# Shaping a nanobody against an XRE family regulator

How can a binder cover oily side chains while satisfying the charged and polar groups right beside them? That is the problem posed by a largely helical site on an XRE family transcriptional regulator from Clostridium perfringens, where leucine, isoleucine and tyrosine lie among lysine, glutamate and asparagine.

Target sequence: MIMKINNKEYIDKVNELRMLRKRLKLSLKQVGENLNISRSALSQFEAFRATLSNENIKKYERLLEKIQTYR

Starting nanobody (VHH): EVQLQASGGGFVQPGGSLRLSCAASGATLSNYDPGWFRQAPGKEREFVSAILNLPVILHYYADSVKGRFTISRDNSKNTVYLQMNSLRAEDTATYYCAWLDSSGRGGGRFYWGQGTQVTVSS

Modelled complex:
């Protein structure tokens, strides 16, 4: 695996999700409940201390996109 | 055709409470994400609150109303409510209910009701 390229794309994705979550004023608890992921696991994901599955990253994206339609 | 009727507005002193209702016809509430928006004179319409039909239903609020307003629904009456407590002069606006049609996912469409006036003044 090309770690440097994947790390950059991965880092960019995580930062985008974190920034959008904050702009939408959603807590880690609210997001975690809807992804069935603990607040701690999501916090560690956003801090680059743990990963989420690709499926859960997609679910996170879709959740934020839906909520964004109200803004 | 979906028709929404908002009601329950009025005049109230700061610190007071009002409860808005939005009844729908032509659609079943469970197929939508109901919400409330408001518009003050000279300002753009802004989001207030919504109930999002997610895997865990999310009651979502704008920061300016969080802790003071509560959105709820009664599916048997096809009605959504907004309980507004600790009202402030800045909450003065015409309040609109809206229902997002999320059944088609990519075709999200708001259905809008006529507004109800809320005036908070001493």
């Amino acid at each position: 695996m090309i770690m440097k390229i994947n790390n950059k794309e991965y880092i960019d994705k995580v930062n985008e999700l974190r920034m959008l979550r904050k702009r939408l004023k959603l807590s880690l608890k609210q997001v975690g409940e809807n992804l069935n992921i603990s607040r701690s696991a999501l916090s560690q994901f956003e801090a680059f201390r743990a990963t989420l599955s690709n499926e859960n990253i997609k679910k996170y994206e879709r959740l934020l996109e839906k909520i964004q339609t109200y803004r | 055709e979906v028709q929404l009727q908002a009601s329950g507005g009025g005049f109230v002193q700061p610190g007071g409470s009002l409860r808005l209702s939005c009844a729908a016809s032509g659609a079943t509430l469970s197929n939508y994400d109901p919400g409330w928006f408001r518009q003050a004179p000279g300002k753009e319409r802004e989001f207030v609150s919504a109930i999002l039909n997610l895997p865990v239903i999310l009651h979502y609020y704008a920061d300016s109303v969080k802790g003071r307003f509560t959105i709820s629904r009664d599916n048997s009456k096809n009605t959504v409510y907004l309980q507004m407590n600790s009202l402030r002069a800045e909450d003065t606006a015409t309040y609109y209910c809206a229902w997002l049609d999320s059944s088609g996912r990519g075709g999200g469409r708001f259905y809008w009701g006529q507004g109800t006036q809320v005036t908070v003044s001493s």

All structures and binding effects here are computed predictions, not experimental findings. Numbering runs sequentially along each chain, without an antibody scheme. Every edit is to the nanobody, and each step is made from, and compared with, the best design so far.

## Step 1: Leu54Ile/Gly108Leu

Leu54 in CDR2 lies against target Asn34, Leu63 and Lys66, while Gly108 in CDR3 has no steady partner. What happens with a reshaped side chain at 54 and a bulkier one at 108?

Result: Computed binding goes down. No reliable pose emerges, so neither edit can be singled out.

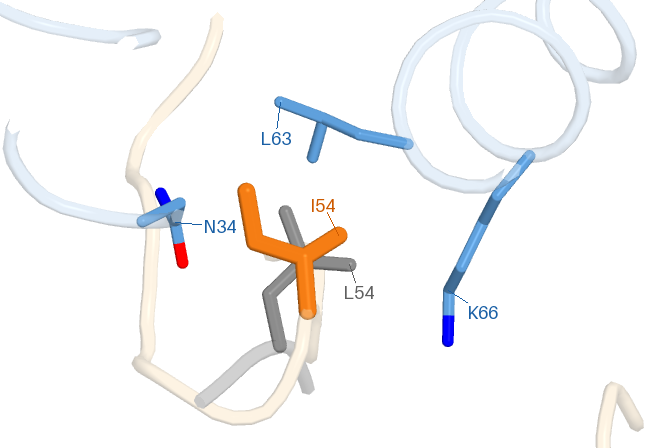
Leu54Ile overlaid on the earlier pose near target Asn34, Leu63 and Lys66, with the old side chain gray, the new one orange and target residues blue. In every panel, a dashed line is a polar contact in that particular model; the text follows the consensus of the predictions, so the two can differ.

## Step 2: Leu54Ser/His59Tyr

Serine replaces Leu54 beside the same target residues, and tyrosine replaces CDR2's His59, which has no steady contact. How does this pair fare?

Result: Predicted affinity decreases sharply, and the pose is uncertain. Losing oily contact with target Leu63 may contribute, though the tyrosine could also matter.

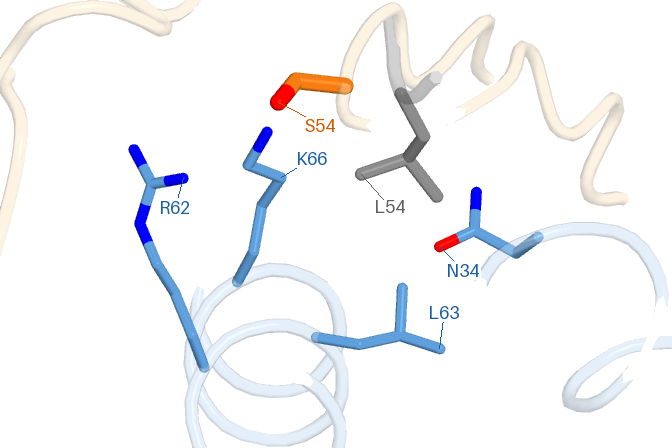
Leu54Ser with target Asn34, Arg62, Leu63 and Lys66.

## Step 3: Leu58Ala

Leu58 in CDR2 rests against target Gln30. What does trimming it to a methyl group do?

Result: The predicted effect is strongly negative, with no dependable pose. Leucine probably fills space that alanine cannot, despite its modest contact.

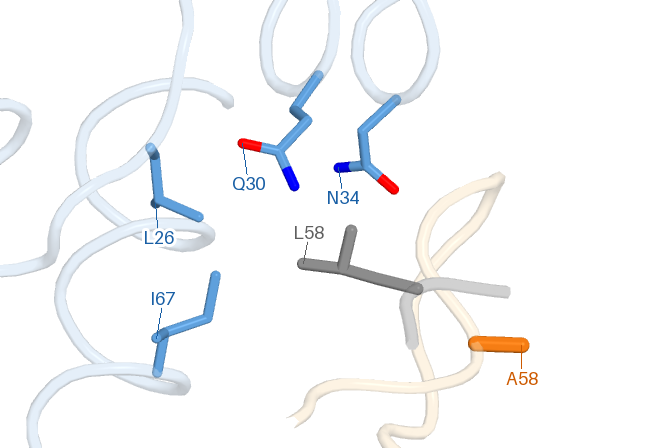
Leu58Ala with target Leu26, Gln30, Asn34 and Ile67.

## Step 4: Val56Asn/Leu100Trp

Val56 in CDR2 touches target Glu33 and makes a backbone hydrogen bond to Asn34. Leu100 in CDR3 meets target Tyr70. Do an amide and a large ring suit these spots?

Result: The variant is predicted to bind more weakly and cannot be placed reliably. Tryptophan might crowd target Tyr70, but the edits are not separated.

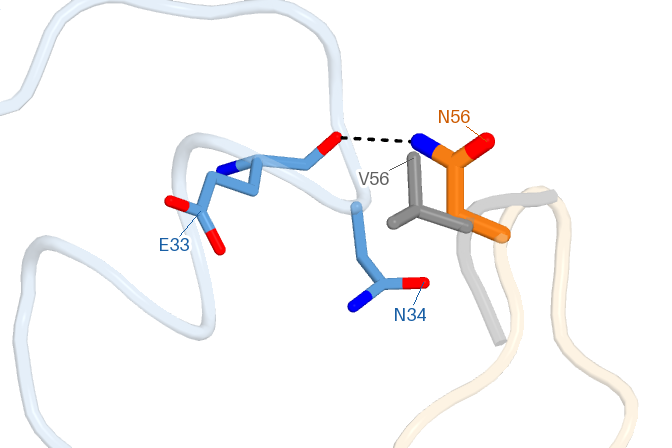
Val56Asn with target Glu33 and Asn34.

## Step 5: Ser102Leu

Ser102 in CDR3 only grazes target Lys66. Does a longer, oily side chain make a difference?

Result: Predicted affinity is essentially unchanged. Leucine does settle against target Lys66, but an added contact need not bring a gain. The starting design stays.

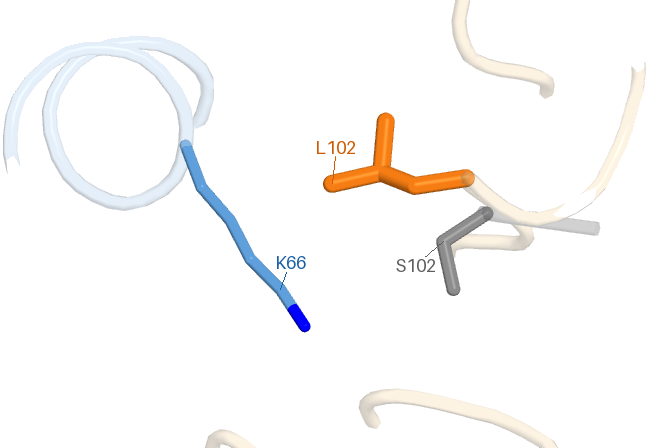
Ser102Leu with target Lys66.

## Step 6: Leu52Phe

Leu52 in CDR2 contacts target Ile67 and Tyr70. How does an aromatic ring do here?

Result: Computed binding goes up, and Leu52Phe is carried forward. Phe52 keeps those partners and reaches target Lys66, while binder Leu100 gains a backbone hydrogen bond to target Tyr70. The flat ring likely covers this oily patch more fully, including the lysine's hydrocarbon stem.

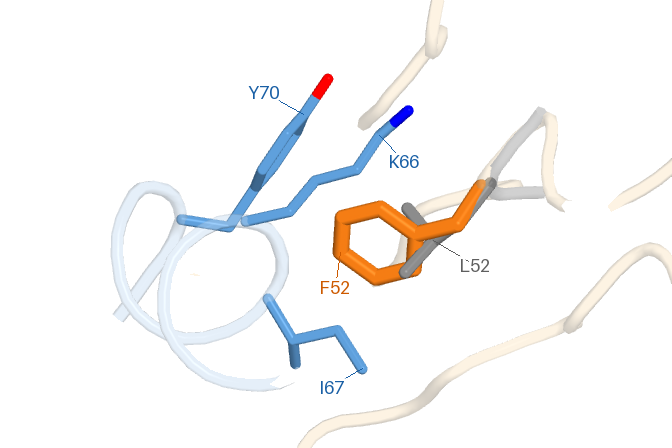
Leu52Phe with target Lys66, Ile67 and Tyr70.

## Step 7: Asp33Leu/Leu58Tyr

Asp33 in CDR1 forms a salt bridge with target Lys66 and meets Tyr70 through packing and a backbone hydrogen bond. Leu58 now brushes target Leu26, Gln30 and Ile67. What follows from removing the charge and adding a ring?

Result: This is expected to be a much weaker binder, and its pose is unresolved. Leucine cannot form the salt bridge, and tyrosine may fit poorly at 58; either could explain the drop.

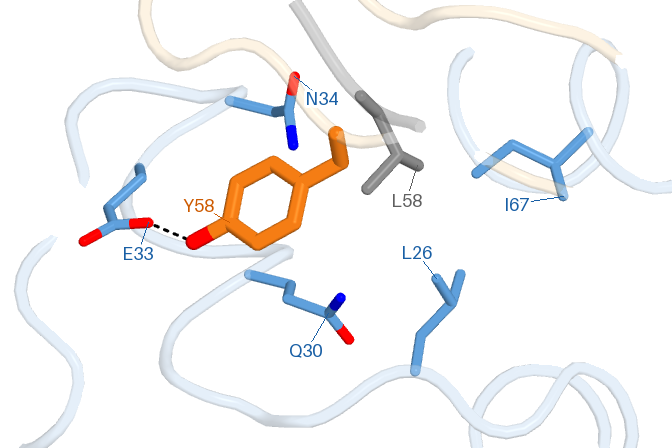
Leu58Tyr with target Leu26, Gln30, Glu33, Asn34 and Ile67.

## Step 8: Pro55Asp/Val56Arg

In CDR2, Pro55 lightly touches target Asn34, while Val56 meets Glu33 and bonds to Asn34. What do opposite charges at these positions do?

Result: Computed binding goes down steeply. Asp55 forms a salt bridge with target Lys59, Arg56 adds a backbone-to-backbone bond with target Asn34, and binder Leu58 reaches that asparagine too. Binder Leu100 loses its bond to target Tyr70, but the contacts hardly explain so large a fall.

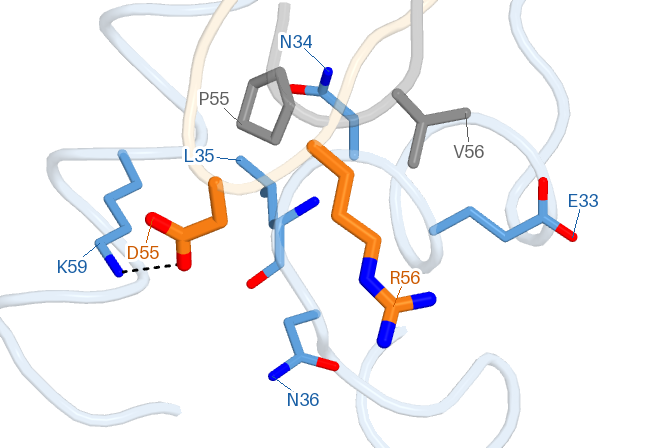
Pro55Asp/Val56Arg with target Glu33, Asn34, Leu35, Asn36 and Lys59.

## Step 9: Ala50Ser/Phe52Trp

Ala50 in CDR2 sits against target Tyr70, and Phe52 spans Lys66, Ile67 and Tyr70. How do an added hydroxyl and a larger ring fare?

Result: Predicted affinity decreases greatly, and no trustworthy pose is found. The space around target Tyr70 may be too tight for tryptophan or too oily for serine.

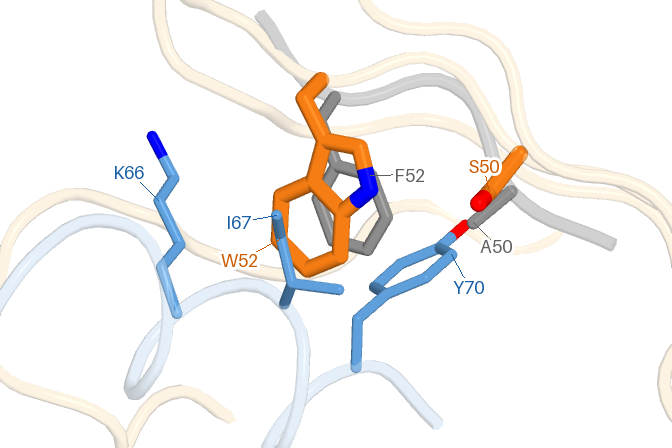
Ala50Ser/Phe52Trp with target Lys66, Ile67 and Tyr70.

## Step 10: Leu54Ile/Pro55Tyr

Leu54 contacts target Asn34, Leu63 and Lys66, and Pro55 skims Asn34. What comes of pairing isoleucine with tyrosine?

Result: The predicted effect is negative. Tyr55 reaches target Asn34, Leu35 and Lys59, while Ile54 loses Asn34. Branching near the backbone or losing proline's rigidity may alter the loop unfavorably.

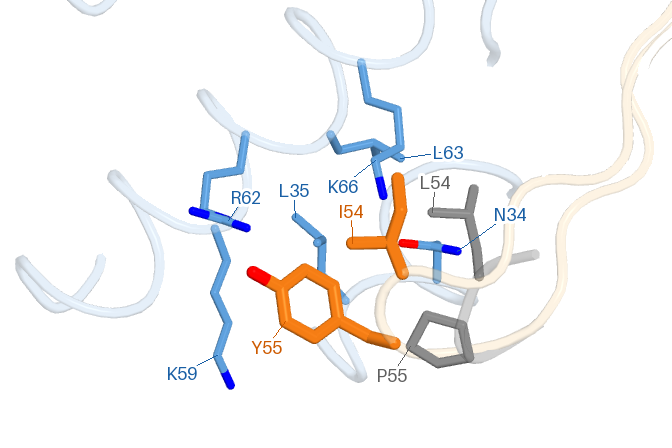
Leu54Ile/Pro55Tyr with target Asn34, Leu35, Lys59, Arg62, Leu63 and Lys66.

## Step 11: Leu54Trp/Phe110Ile

Leu54 has the same partners, and Phe110 in CDR3 lies against target Thr69 and Tyr70. What if one gains a ring and the other loses one?

Result: The design is predicted to bind more weakly. Ile110 keeps its partners, but Trp54 loses target Leu63 and only brushes Asn34 and Lys66. Binder Pro55 and Val56 gain contacts around target Asn34, while binder Asp33 stops packing against target Tyr70. Tryptophan may fit poorly, though its effect is not isolated.

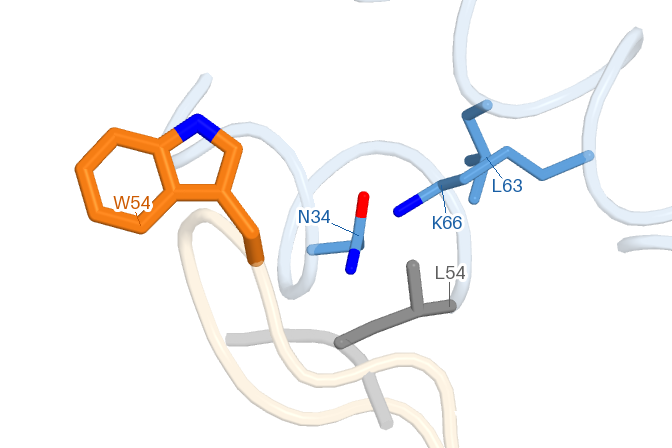
Leu54Trp with target Asn34, Leu63 and Lys66.

## Step 12: Leu54Ile/Leu58Phe

Leu54 adjoins target Asn34, Leu63 and Lys66, and Leu58 lightly meets Leu26, Gln30 and Ile67. How do other oily shapes compare?

Result: Computed binding goes far down, with no settled pose. Both positions stay hydrophobic, which suggests that shape matters at one or both.

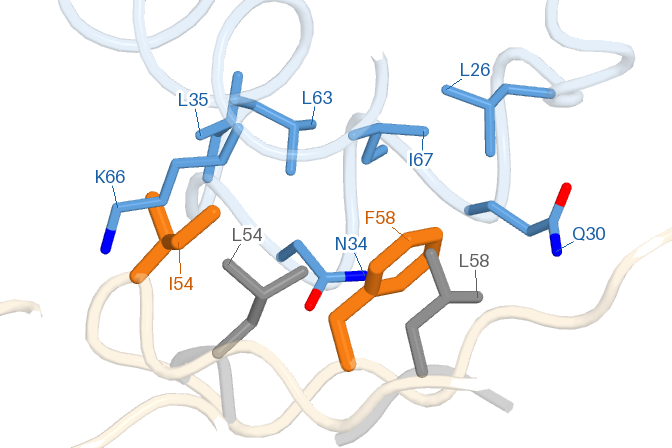
Leu54Ile/Leu58Phe with target Leu26, Gln30, Asn34, Leu35, Leu63, Lys66 and Ile67.

## Step 13: Val56Arg/Gly108Leu

Val56 meets target Glu33 and Asn34, and Gly108 still lacks a steady partner. What happens when both grow?

Result: Predicted affinity increases, and both edits join Phe52. Arg56 hydrogen-bonds to target Asn34 and Asn36, and Leu108 lies across target Glu65, Lys66 and Thr69. Binder Gly35 gains a backbone bond to target Tyr70, while binder Leu54 leaves target Asn34 and Leu63.

Arginine's reach suits the polar edge, and leucine plausibly covers the hydrocarbon parts of its neighbors. Each appeared earlier in a losing pair, so context seems to matter and neither earns sole credit.

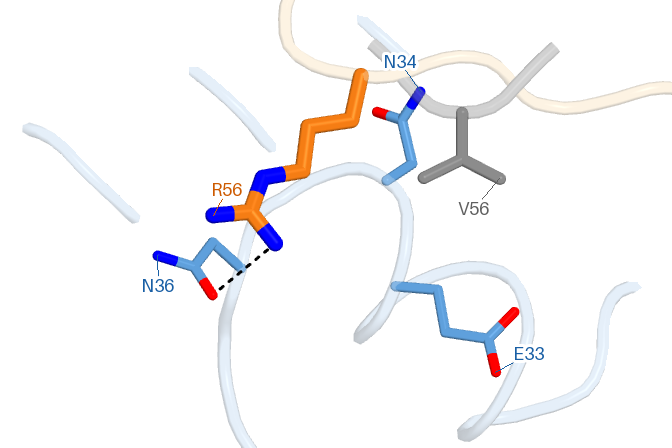
Val56Arg with target Glu33, Asn34 and Asn36.

## Step 14: Phe52Ile/Pro55Asp

Phe52 now covers target Leu63, Lys66, Ile67 and Tyr70, and Pro55 contacts Asn34 and Leu35. What do a smaller side chain at 52 and an acid at 55 bring?

Result: The pair is expected to make a weaker binder. Asp55 forms a salt bridge with target Lys59, and CDR2 gains backbone bonds. However, Ile52 misses target Leu63, and binder Ala98 loses a backbone bond to target Tyr70. Reduced oily coverage may outweigh the polar gains.

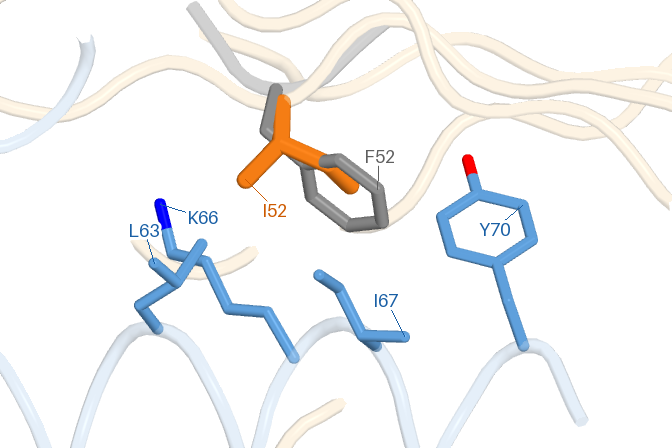
Phe52Ile with target Leu63, Lys66, Ile67 and Tyr70.

## Step 15: Leu58Asn

Leu58 now rests against target Gln30 and Asn34. Does a similarly sized amide suit these polar neighbors?

Result: The variant is predicted to bind much more weakly, and its placement is uncertain. Together with the alanine edit, this suggests that position 58 needs oily bulk, even among polar groups.

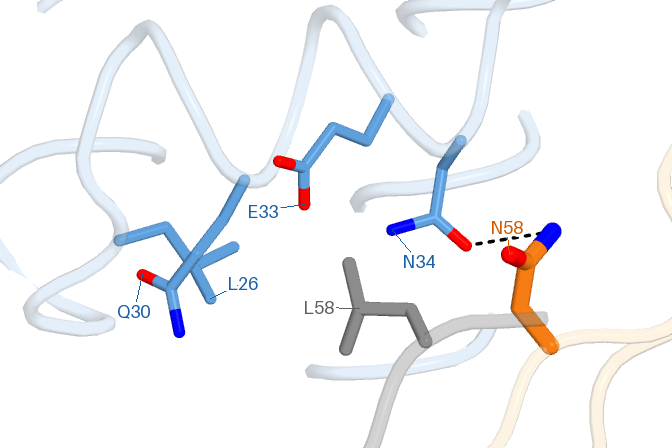
Leu58Asn with target Leu26, Gln30, Glu33 and Asn34.

## Step 16: Pro55Asp/Ile57Pro

Pro55 contacts target Asn34 and Leu35, and Ile57, also in CDR2, just reaches Asn34. What happens when the proline shifts along the loop and an acid takes its place?

Result: The predicted effect is positive, and both edits are kept. Asp55 has no steady contact, Pro57 only grazes target Asn34, and binder Leu58 gains target Leu26. These contacts explain little; the relocated proline may favor a better-fitting loop shape.

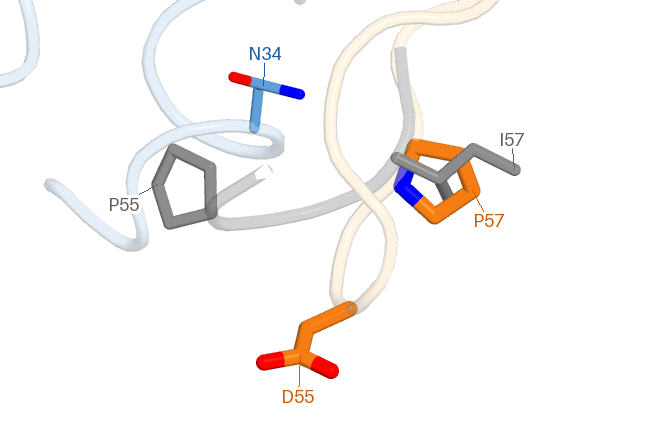
Pro55Asp/Ile57Pro near target Asn34, with the earlier binder overlaid on the variant's pose.

## The overall best design

The best design carries Leu52Phe/Pro55Asp/Val56Arg/Ile57Pro/Gly108Leu. It is predicted to bind much more tightly than the start, and its interface is modelled with confidence.

Final sequence: EVQLQASGGGFVQPGGSLRLSCAASGATLSNYDPGWFRQAPGKEREFVSAIFNLDRPLHYYADSVKGRFTISRDNSKNTVYLQMNSLRAEDTATYYCAWLDSSGRGGLRFYWGQGTQVTVSS

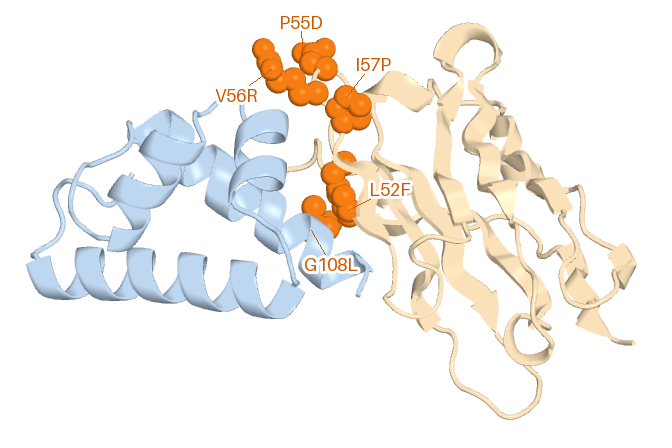
The whole final complex, with the target pale blue, the binder pale orange and side chains that differ from the start as orange spheres.

## What this target wants from a binder

The predictions favor a hydrophobic surround for target Tyr70, supplied by binder Phe37, Phe47, Ala50, Phe52, Leu100 and Phe110, with backbone hydrogen bonds from Asp33, Gly35 and Ala98. Phenylalanine at 52 and leucine at 58 have the clearest support, from single edits.

Around this core, the favored design pairs binder Asp33 with target Lys66 and binder Asp63 with target Lys25, while framework Tyr60 bonds to target Leu24 and Arg71. Binder Arg56 serves target Asn34 and Asn36, and binder Leu108 covers target Glu65, Lys66 and Thr69. Asp55 with Pro57 is favored as a pair, possibly for loop shape.

The predictions argue against small or polar residues at binder position 58. Rings at 58, tryptophan at 52 or 100, loss of Asp33 and replacements of Leu54 also fare poorly, though only tested in pairs. Added contacts alone are no guide: both variants with a salt bridge to target Lys59 are predicted to bind more weakly.